# Editing a nanobody against a Trm112p-like protein

The binder covers a patch of strand, loop and helix on the Trm112p-like protein from Thermoproteota, where hydrophobic side chains lie among charged ones and exposed backbone. The target sequence may represent one domain of the protein.

Target: MYMTLDVLACPYCKDEGFPLKLYVIEKKKVKRKRPPKEKPYCELYCGYLGKYLKDVRDPPCEQCLDEEVVTGVLVCPKCGRWFPIIDGIPHMLPDELRNKEEDLKFLRKYKDLLPEEVLSGKPWGIK

Starting nanobody: DVQLQASGGGSVQAGGSLRLSCVASQNTSFYSVTGWYRQVPGSQRERVALISNGNPDYAGSVEGRFTISRDNAKNSIYLQMNNLKPEDSAVYYCRAVSSGDYWGQGTQVTVSS

A model of the two together, with the target as the first chain:
Amino acid sequence: MYMTLDVLACPYCKDEGFPLKLYVIEKKKVKRKRPPKEKPYCELYCGYLGKYLKDVRDPPCEQCLDEEVVTGVLVCPKCGRWFPIIDGIPHMLPDELRNKEEDLKFLRKYKDLLPEEVLSGKPWGIK
Amino acid sequence: DVQLQASGGGSVQAGGSLRLSCVASQNTSFYSVTGWYRQVPGSQRERVALISNGNPDYAGSVEGRFTISRDNAKNSIYLQMNNLKPEDSAVYYCRAVSSGDYWGQGTQVTVSS
């Protein structure tokens, strides 16, 4: 998930919807094979630190590879749309393909762990 | 098992500042969410601030006045509280979520007019 933030953008805002903000609710330790290249493995953005690579001297790519986000939320910095991460998969759906009832259920389940911009966010919130 | 020790509360006049600290007994780098909550007697505990993956978020009543930060090298989270108001008076609790959901013992903040 962290490395995906280097290439993942809001489906509506495109380039202006990059990088997405990440809020992690649940994560786990994992074992991964190293990419067949030298560090850093990302080009523009370190999703693990939440910073552009130009502002990071030595990104912790080994720690990044040892973790996976299980549950979380991505937020577009331009339009404020939120997108759930469920079972490690970001659900980057357009509004017309989302299920409002399931989305509201997700927000209620994690209400005390989610930021206000998500709880009152787009396409819908519980506030 | 994680233990959280909150400190830095006290009495201050309105307009003043306080800095709360919360020290964890174990390494904080694996925490997914850390935050500060507050409670006035007879009311429900309310979220004041949280930080996840370097992204802070604040309750509207404190935005622009409070700053949450996290220092994994010191196993600590902080809440810098500026321009304090009497309605900020409460017991402040830190929280950390990882494999479990852990709470500090609380620290009292009292703001006099």

All structures and binding changes here are computed, and none has been checked by measurement. Numbering is sequential along each chain, with no antibody scheme. Every edit is in the binder, and each mutant is compared with the parent sequence, the best design so far.

## V to L at position 33, L to I at position 50, S to N at position 98

What does one edit in each CDR loop do?

Prediction: The mutant ranks better and becomes the parent sequence. L33 keeps the contact with target L113, while I50 shifts from target L113 and L114 to P115. N98 lies against target K27 and hydrogen-bonds to its backbone, where serine made no steady contact. That bond may help, but the edits cannot be separated.

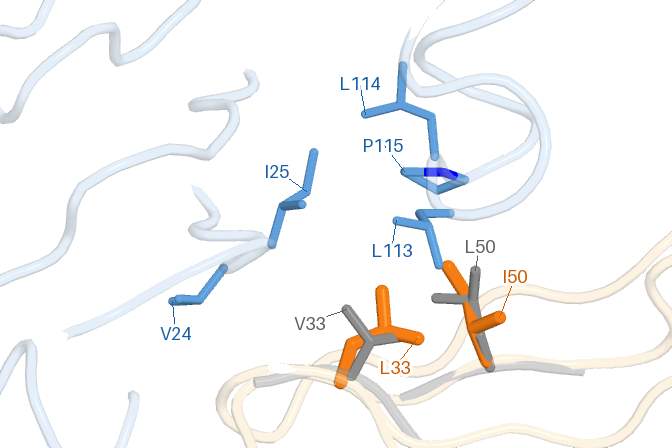
The I50 and L33 edits near target L113–P115, with old side chains gray, new ones orange and target residues blue. Only one of the repeated predictions is pictured each time, with dashes for its possible hydrogen bonds; only those that persist from model to model count as bonds in the text.

## T to I at position 28, V to Y at position 97

How do these larger CDR1 and CDR3 residues fare?

Prediction: They are predicted to strengthen binding, and both carry forward. Position 28 makes no steady contact either way. Valine at 97 touched only target L113, whereas tyrosine also reaches I25. Bridging two hydrophobic residues plausibly outweighs binder F30's lost contacts with target K27.

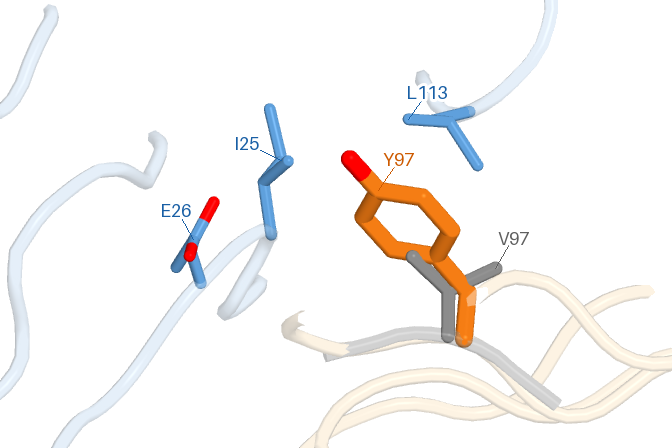
The Y97 edit with target I25, E26 and L113.

## L to Y at position 33, I to G at position 50, Y to M at position 97

What follows from resizing three side chains?

Prediction: Predicted affinity falls sharply. Y33 and M97 still touch target L113, but M97 misses I25, and glycine gives up P115. Binder R47 also loses its salt bridge to target E116. Thinner hydrophobic packing is a likely cause.

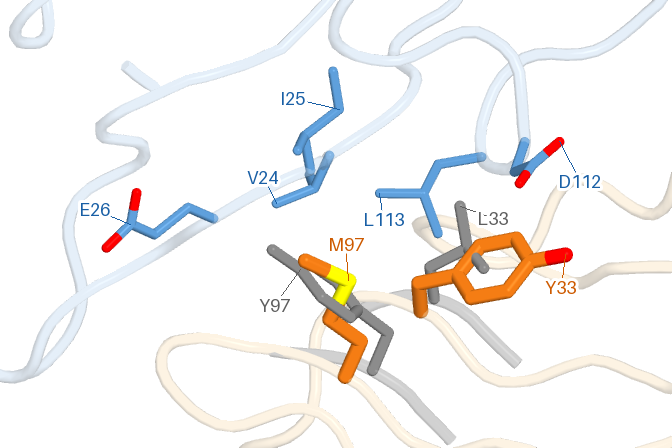
The Y33 and M97 edits with target I25 and L113.

## S to A at position 52, N to T at position 53

How does this CDR2 pair rank?

Prediction: It ranks far worse. Alanine lacks the hydroxyl that bonded to target V24's backbone, and threonine loses asparagine's bond to the G47 backbone. Binder N55 also lets go of target L22, suggesting that these polar anchors work together.

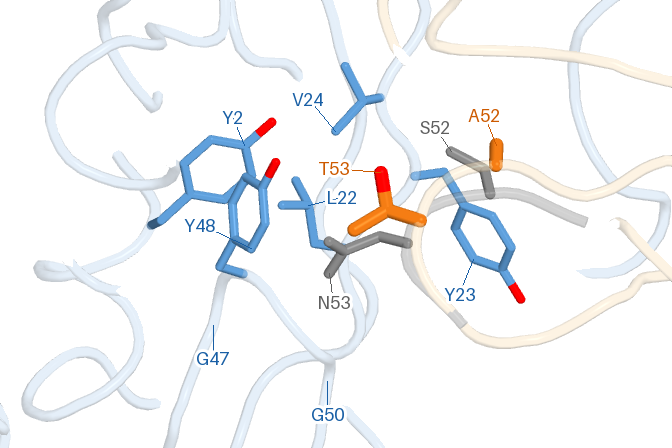
The A52 and T53 edits with target L22–V24 and G47.

## S to W at position 29, S to E at position 32

What happens when two CDR1 serines are replaced?

Prediction: The edits are predicted to be harmless, but the parent sequence stays. W29 keeps the hydrogen bond to target K27, which uses the binder's backbone. E32 trades a bond to target I25's backbone for a salt bridge with K27, perhaps an even exchange.

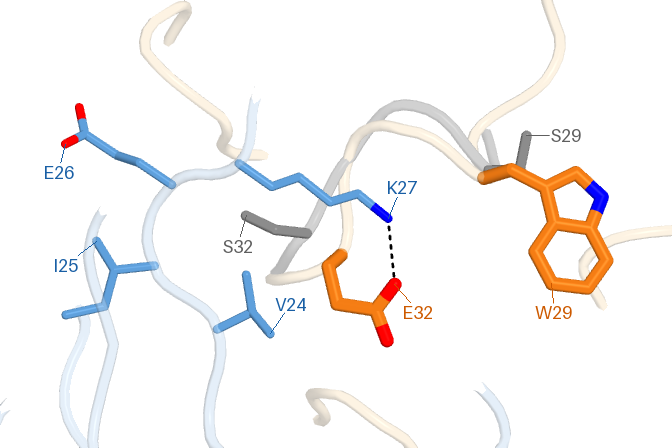
The W29 and E32 edits with target V24–K27.

## S to E at position 32, L to V at position 33, D to L at position 57

How does E32 fare with different partners?

Prediction: This mutant ranks far worse and cannot be placed reliably on the target. E32 was tolerated earlier, so suspicion falls on the other edits. Leucine cannot make D57's side-chain hydrogen bond to target E116's backbone, and valine offers less surface to L113.

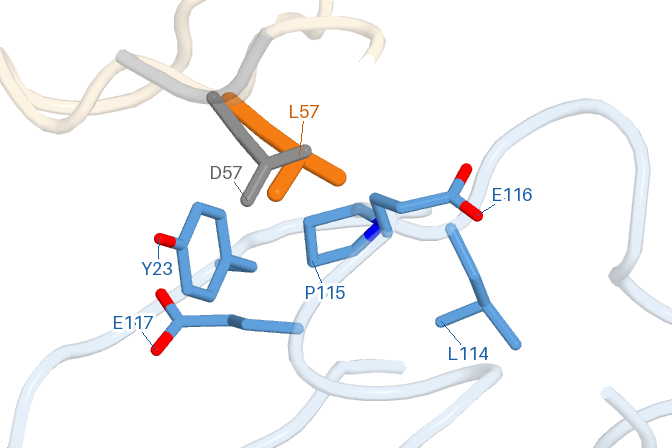
The L57 edit, laid onto the earlier design's pose, near target P115–E117.

## Y to K at position 31, Y to N at position 97

What comes of replacing two tyrosines?

Prediction: The pair is predicted to destabilize the complex greatly. K31 gains a bond to target Y48's backbone, and N97 swaps packing against I25 for a bond to its backbone. Meanwhile binder S29, F30 and S32 all lose contacts. The new bonds apparently cannot make up for the lost fit.

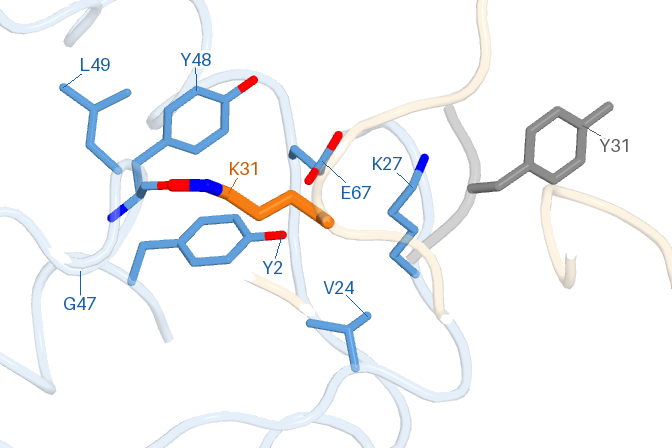
The K31 edit near target K27 and Y48, with the old binder laid onto the new pose.

## N to I at position 55, R to I at position 95, Y to T at position 97

How do these CDR2 and CDR3 edits combine?

Prediction: They are predicted to be very harmful, and no dependable binding arrangement emerges. They remove the side chains that bonded to target L22's backbone, paired with D112 and spanned I25 and L113. Any of these losses could matter.

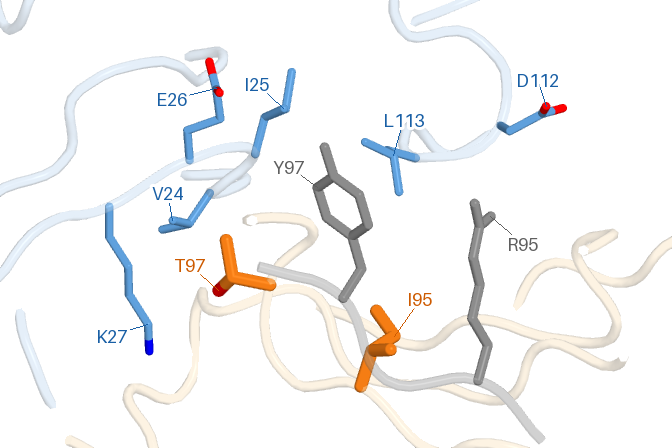
The I95 and T97 edits with target I25, D112 and L113.

## I to L at position 50, G to R at position 100

What does restoring leucine do alongside a CDR3 arginine?

Prediction: Predicted affinity holds level, and the parent sequence stays. L50 keeps target P115 and adds Y23, while position 100 makes no steady contact as either residue. Both isomers seem to suit position 50.

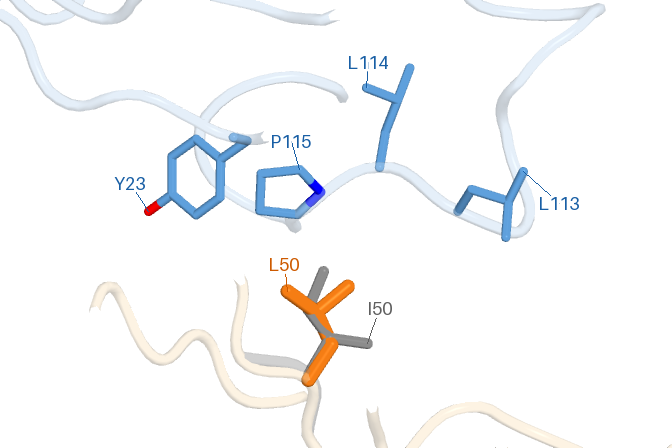
The L50 edit with target Y23 and P115.

## S to H at position 29, S to R at position 32, Y to P at position 58

How does this trio in CDR1 and CDR2 rank?

Prediction: It ranks far worse, with its placement unresolved. Arginine would bring positive charge close to target K27, and proline could distort the backbone beside binder D57. Both explanations are conjecture.

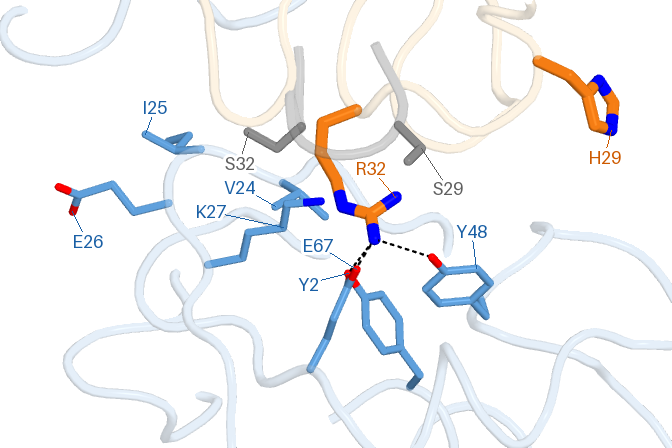
The H29 and R32 edits with target V24–K27.

## S to G at position 29, S to V at position 32, D to E at position 57

What do these modest size changes do?

Prediction: They are predicted to weaken binding severely, leaving no trustworthy model of the contacts. Glycine may loosen CDR1, and branched valine may fit poorly against target V24 and I25. Glutamate keeps the charge at 57 but may overreach the E116 backbone.

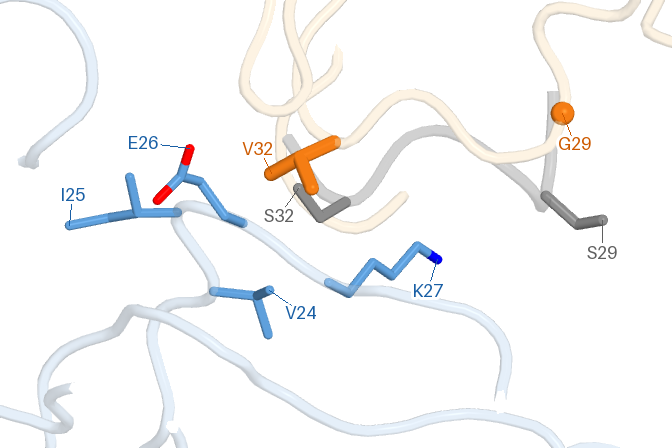
The G29 and V32 edits with target V24–K27.

## I to M at position 50, D to N at position 57

What follows from these two CDR2 edits?

Prediction: Predicted affinity falls. M50 moves from target P115 to L113 and L114, and binder R47 loses its bond to the L114 backbone. N57 removes a like-charge pairing with target E117 but also loses the bond to E116's backbone, which may be worth more.

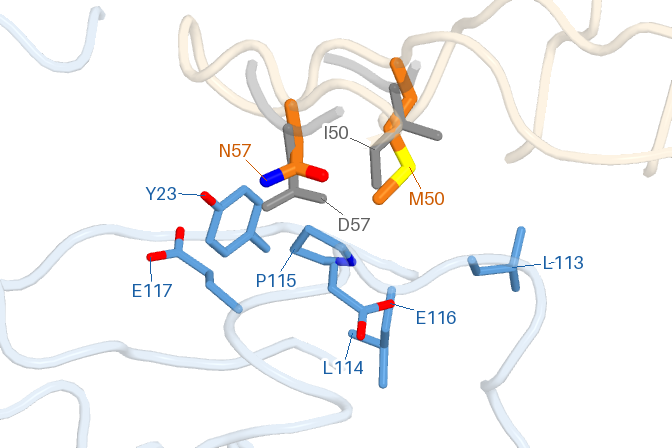
The M50 and N57 edits with target L113–E117.

## Y to D at position 31, P to F at position 56

How do a CDR1 acid and a CDR2 ring fare?

Prediction: The mutant ranks far worse. D31 only grazes the target, as tyrosine did, while F56's backbone gains a bond to target Y23. Binder S32 loses its bond to target I25 and F30 leaves K29, so a shifted CDR1 may be responsible.

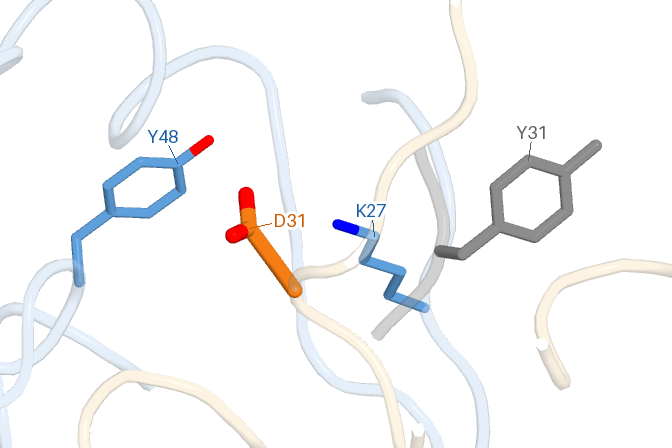
The D31 edit near target K27 and Y48, with the old binder laid onto the new pose.

## F to D at position 30, P to I at position 56

What about an acid one position earlier, with isoleucine in CDR2?

Prediction: The edits are predicted to be harmless but bring no gain, so neither is kept. D30 replaces packing against target K29 with a salt bridge, and I56 makes no steady contact. Lysine's hydrocarbon stem and charged tip may explain why either partner serves.

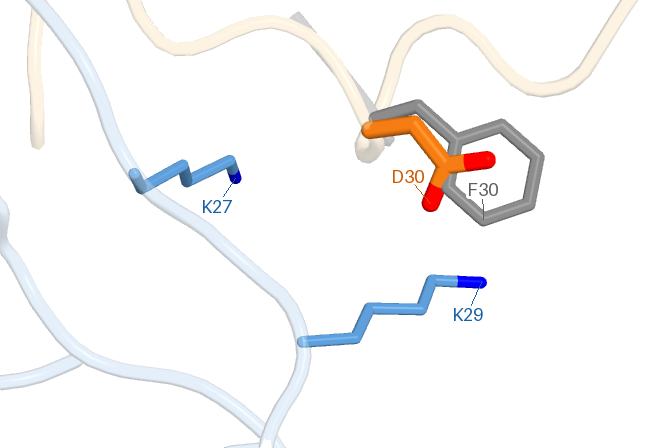
The D30 edit with target K27 and K29.

## N to Y at position 53, D to I at position 57

What do two less polar CDR2 residues do?

Prediction: They are predicted to destabilize the complex markedly. Y53 keeps the bond to target G47 and adds packing against Y2, V24 and Y48. However, I57 loses the bond to target E116, and binder R47 loses its salt bridge there. The extra packing apparently does not compensate.

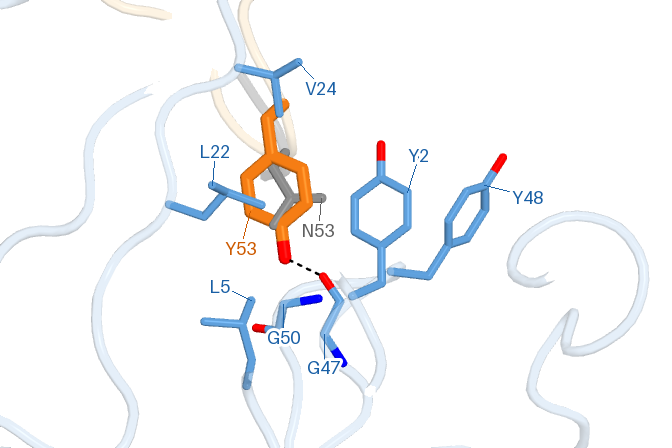
The Y53 edit with target Y2, V24, G47 and Y48.

## F to Y at position 30, Y to L at position 31, I to V at position 50

How does this CDR1 and CDR2 combination rank?

Prediction: It ranks worse. Y30 still rests on target K29, and L31, like tyrosine, only brushes K27. The shorter V50 scarcely reaches target P115, a plausible but unisolated cause.

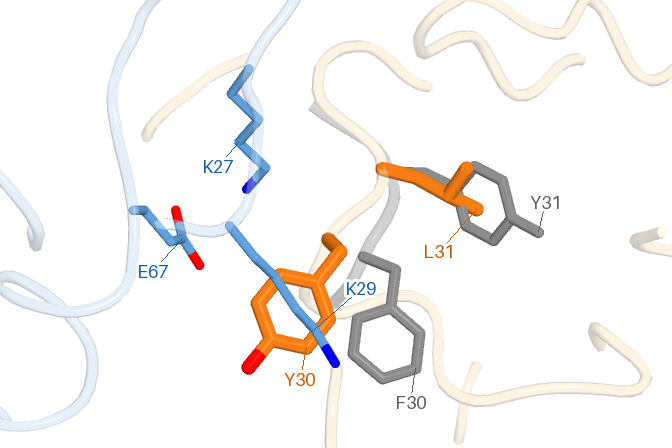
The Y30 and L31 edits with target K27 and K29.

## Y to F at position 31, S to A at position 32

What happens when CDR1 sheds two hydroxyl groups?

Prediction: Predicted affinity rises, and this mutant becomes the parent sequence. F31 remains at the fringe of target K27. A32 gives up serine's bond to target I25's backbone but packs against I25 as well as V24 and K27. A small nonpolar group may suit this spot, though F31 could contribute.

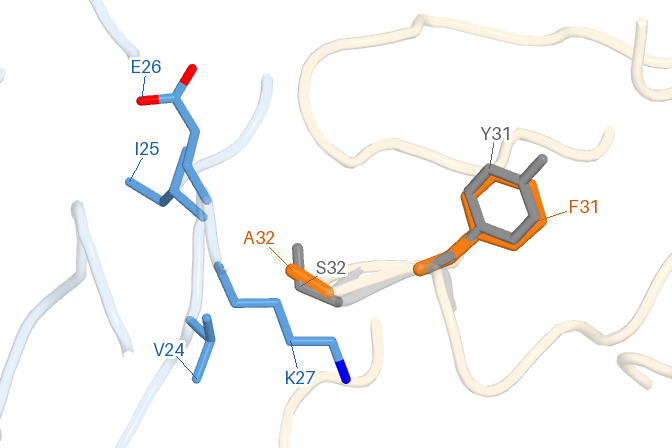
The F31 and A32 edits with target V24–K27.

## I to Y at position 50, R to Y at position 95

How do tyrosines in CDR2 and CDR3 fare?

Prediction: They are predicted to be very harmful. Y50 spreads over target Y23, L114 and P115, but Y95 loses arginine's salt bridge and hydrogen bond to D112. Binder Y37 and R47 also lose bonds to target D112 and E116, so these acidic residues seem poorly served.

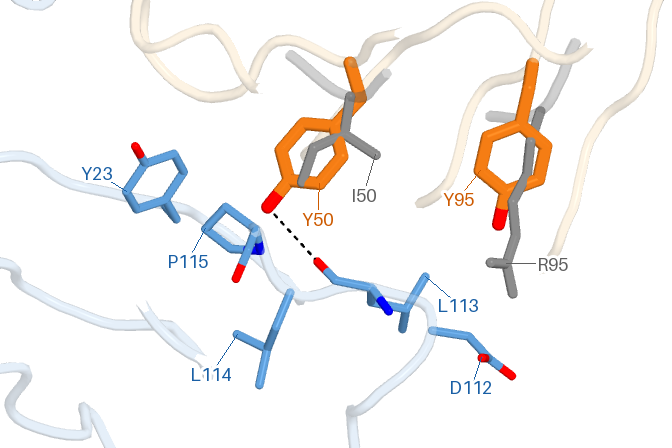
The Y50 and Y95 edits with target Y23 and D112–P115.

## N to R at position 55, R to I at position 95

What if CDR2 gains an arginine and CDR3 loses one?

Prediction: The pair is predicted to weaken binding greatly. R55 still touches target K21 and Y23, but it loses the bond to L22's backbone and brings positive charge near K21. I95 leaves target D112 and L113 altogether. Both losses plausibly contribute.

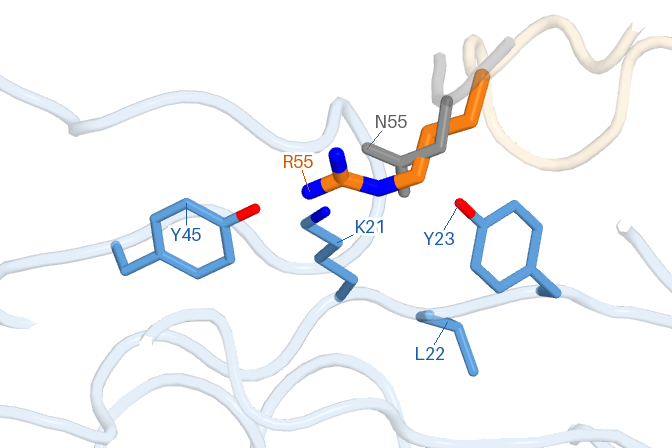
The R55 edit with target K21, L22 and Y23.

## What the predictions favor

The best design ranks far better than the start and has a confidently modelled interface. It carries the edits that give I28, F31, A32, L33, I50, Y97 and N98.

Final nanobody: DVQLQASGGGSVQAGGSLRLSCVASQNISFFALTGWYRQVPGSQRERVAIISNGNPDYAGSVEGRFTISRDNAKNSIYLQMNNLKPEDSAVYYCRAYNSGDYWGQGTQVTVSS

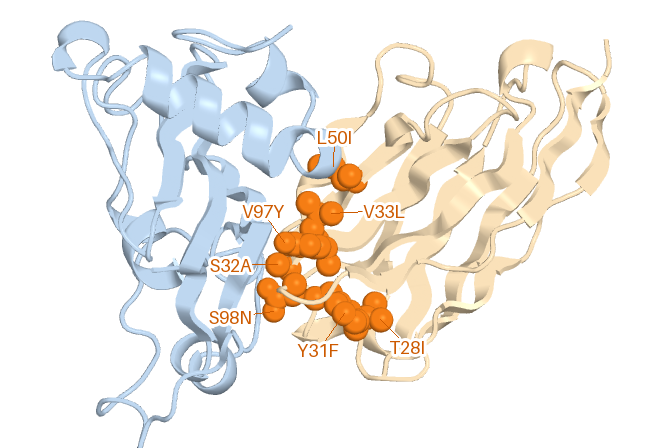
The final complex, with the target pale blue, the binder pale orange and side chains that differ from the start as orange spheres.

Because edits came in groups, preferences at single positions are inferences. The predictions favor hydrophobic cover over target I25, L113 and P115, supplied by binder L33, Y97 and isoleucine or leucine at 50. Small A32 fits against target V24 and I25, and F31 keeps a ring beside it.

They also favor short polar side chains that bond to the target's backbone: binder S52 to V24, N53 to G47, N55 to L22, D57 to E116 and N98 to K27. Binder R95 and framework R47 pair with target D112 and E116, respectively, while framework Y37 bonds to the D112 backbone. Binder positions 29, 30, 56 and 100 appear more permissive.

The changes to avoid are replacing R95, D57 or the CDR2 polar anchors, shrinking positions 50 or 97, and putting charge at 31. Every mutant that does so ranks worse, even when it gains contacts elsewhere.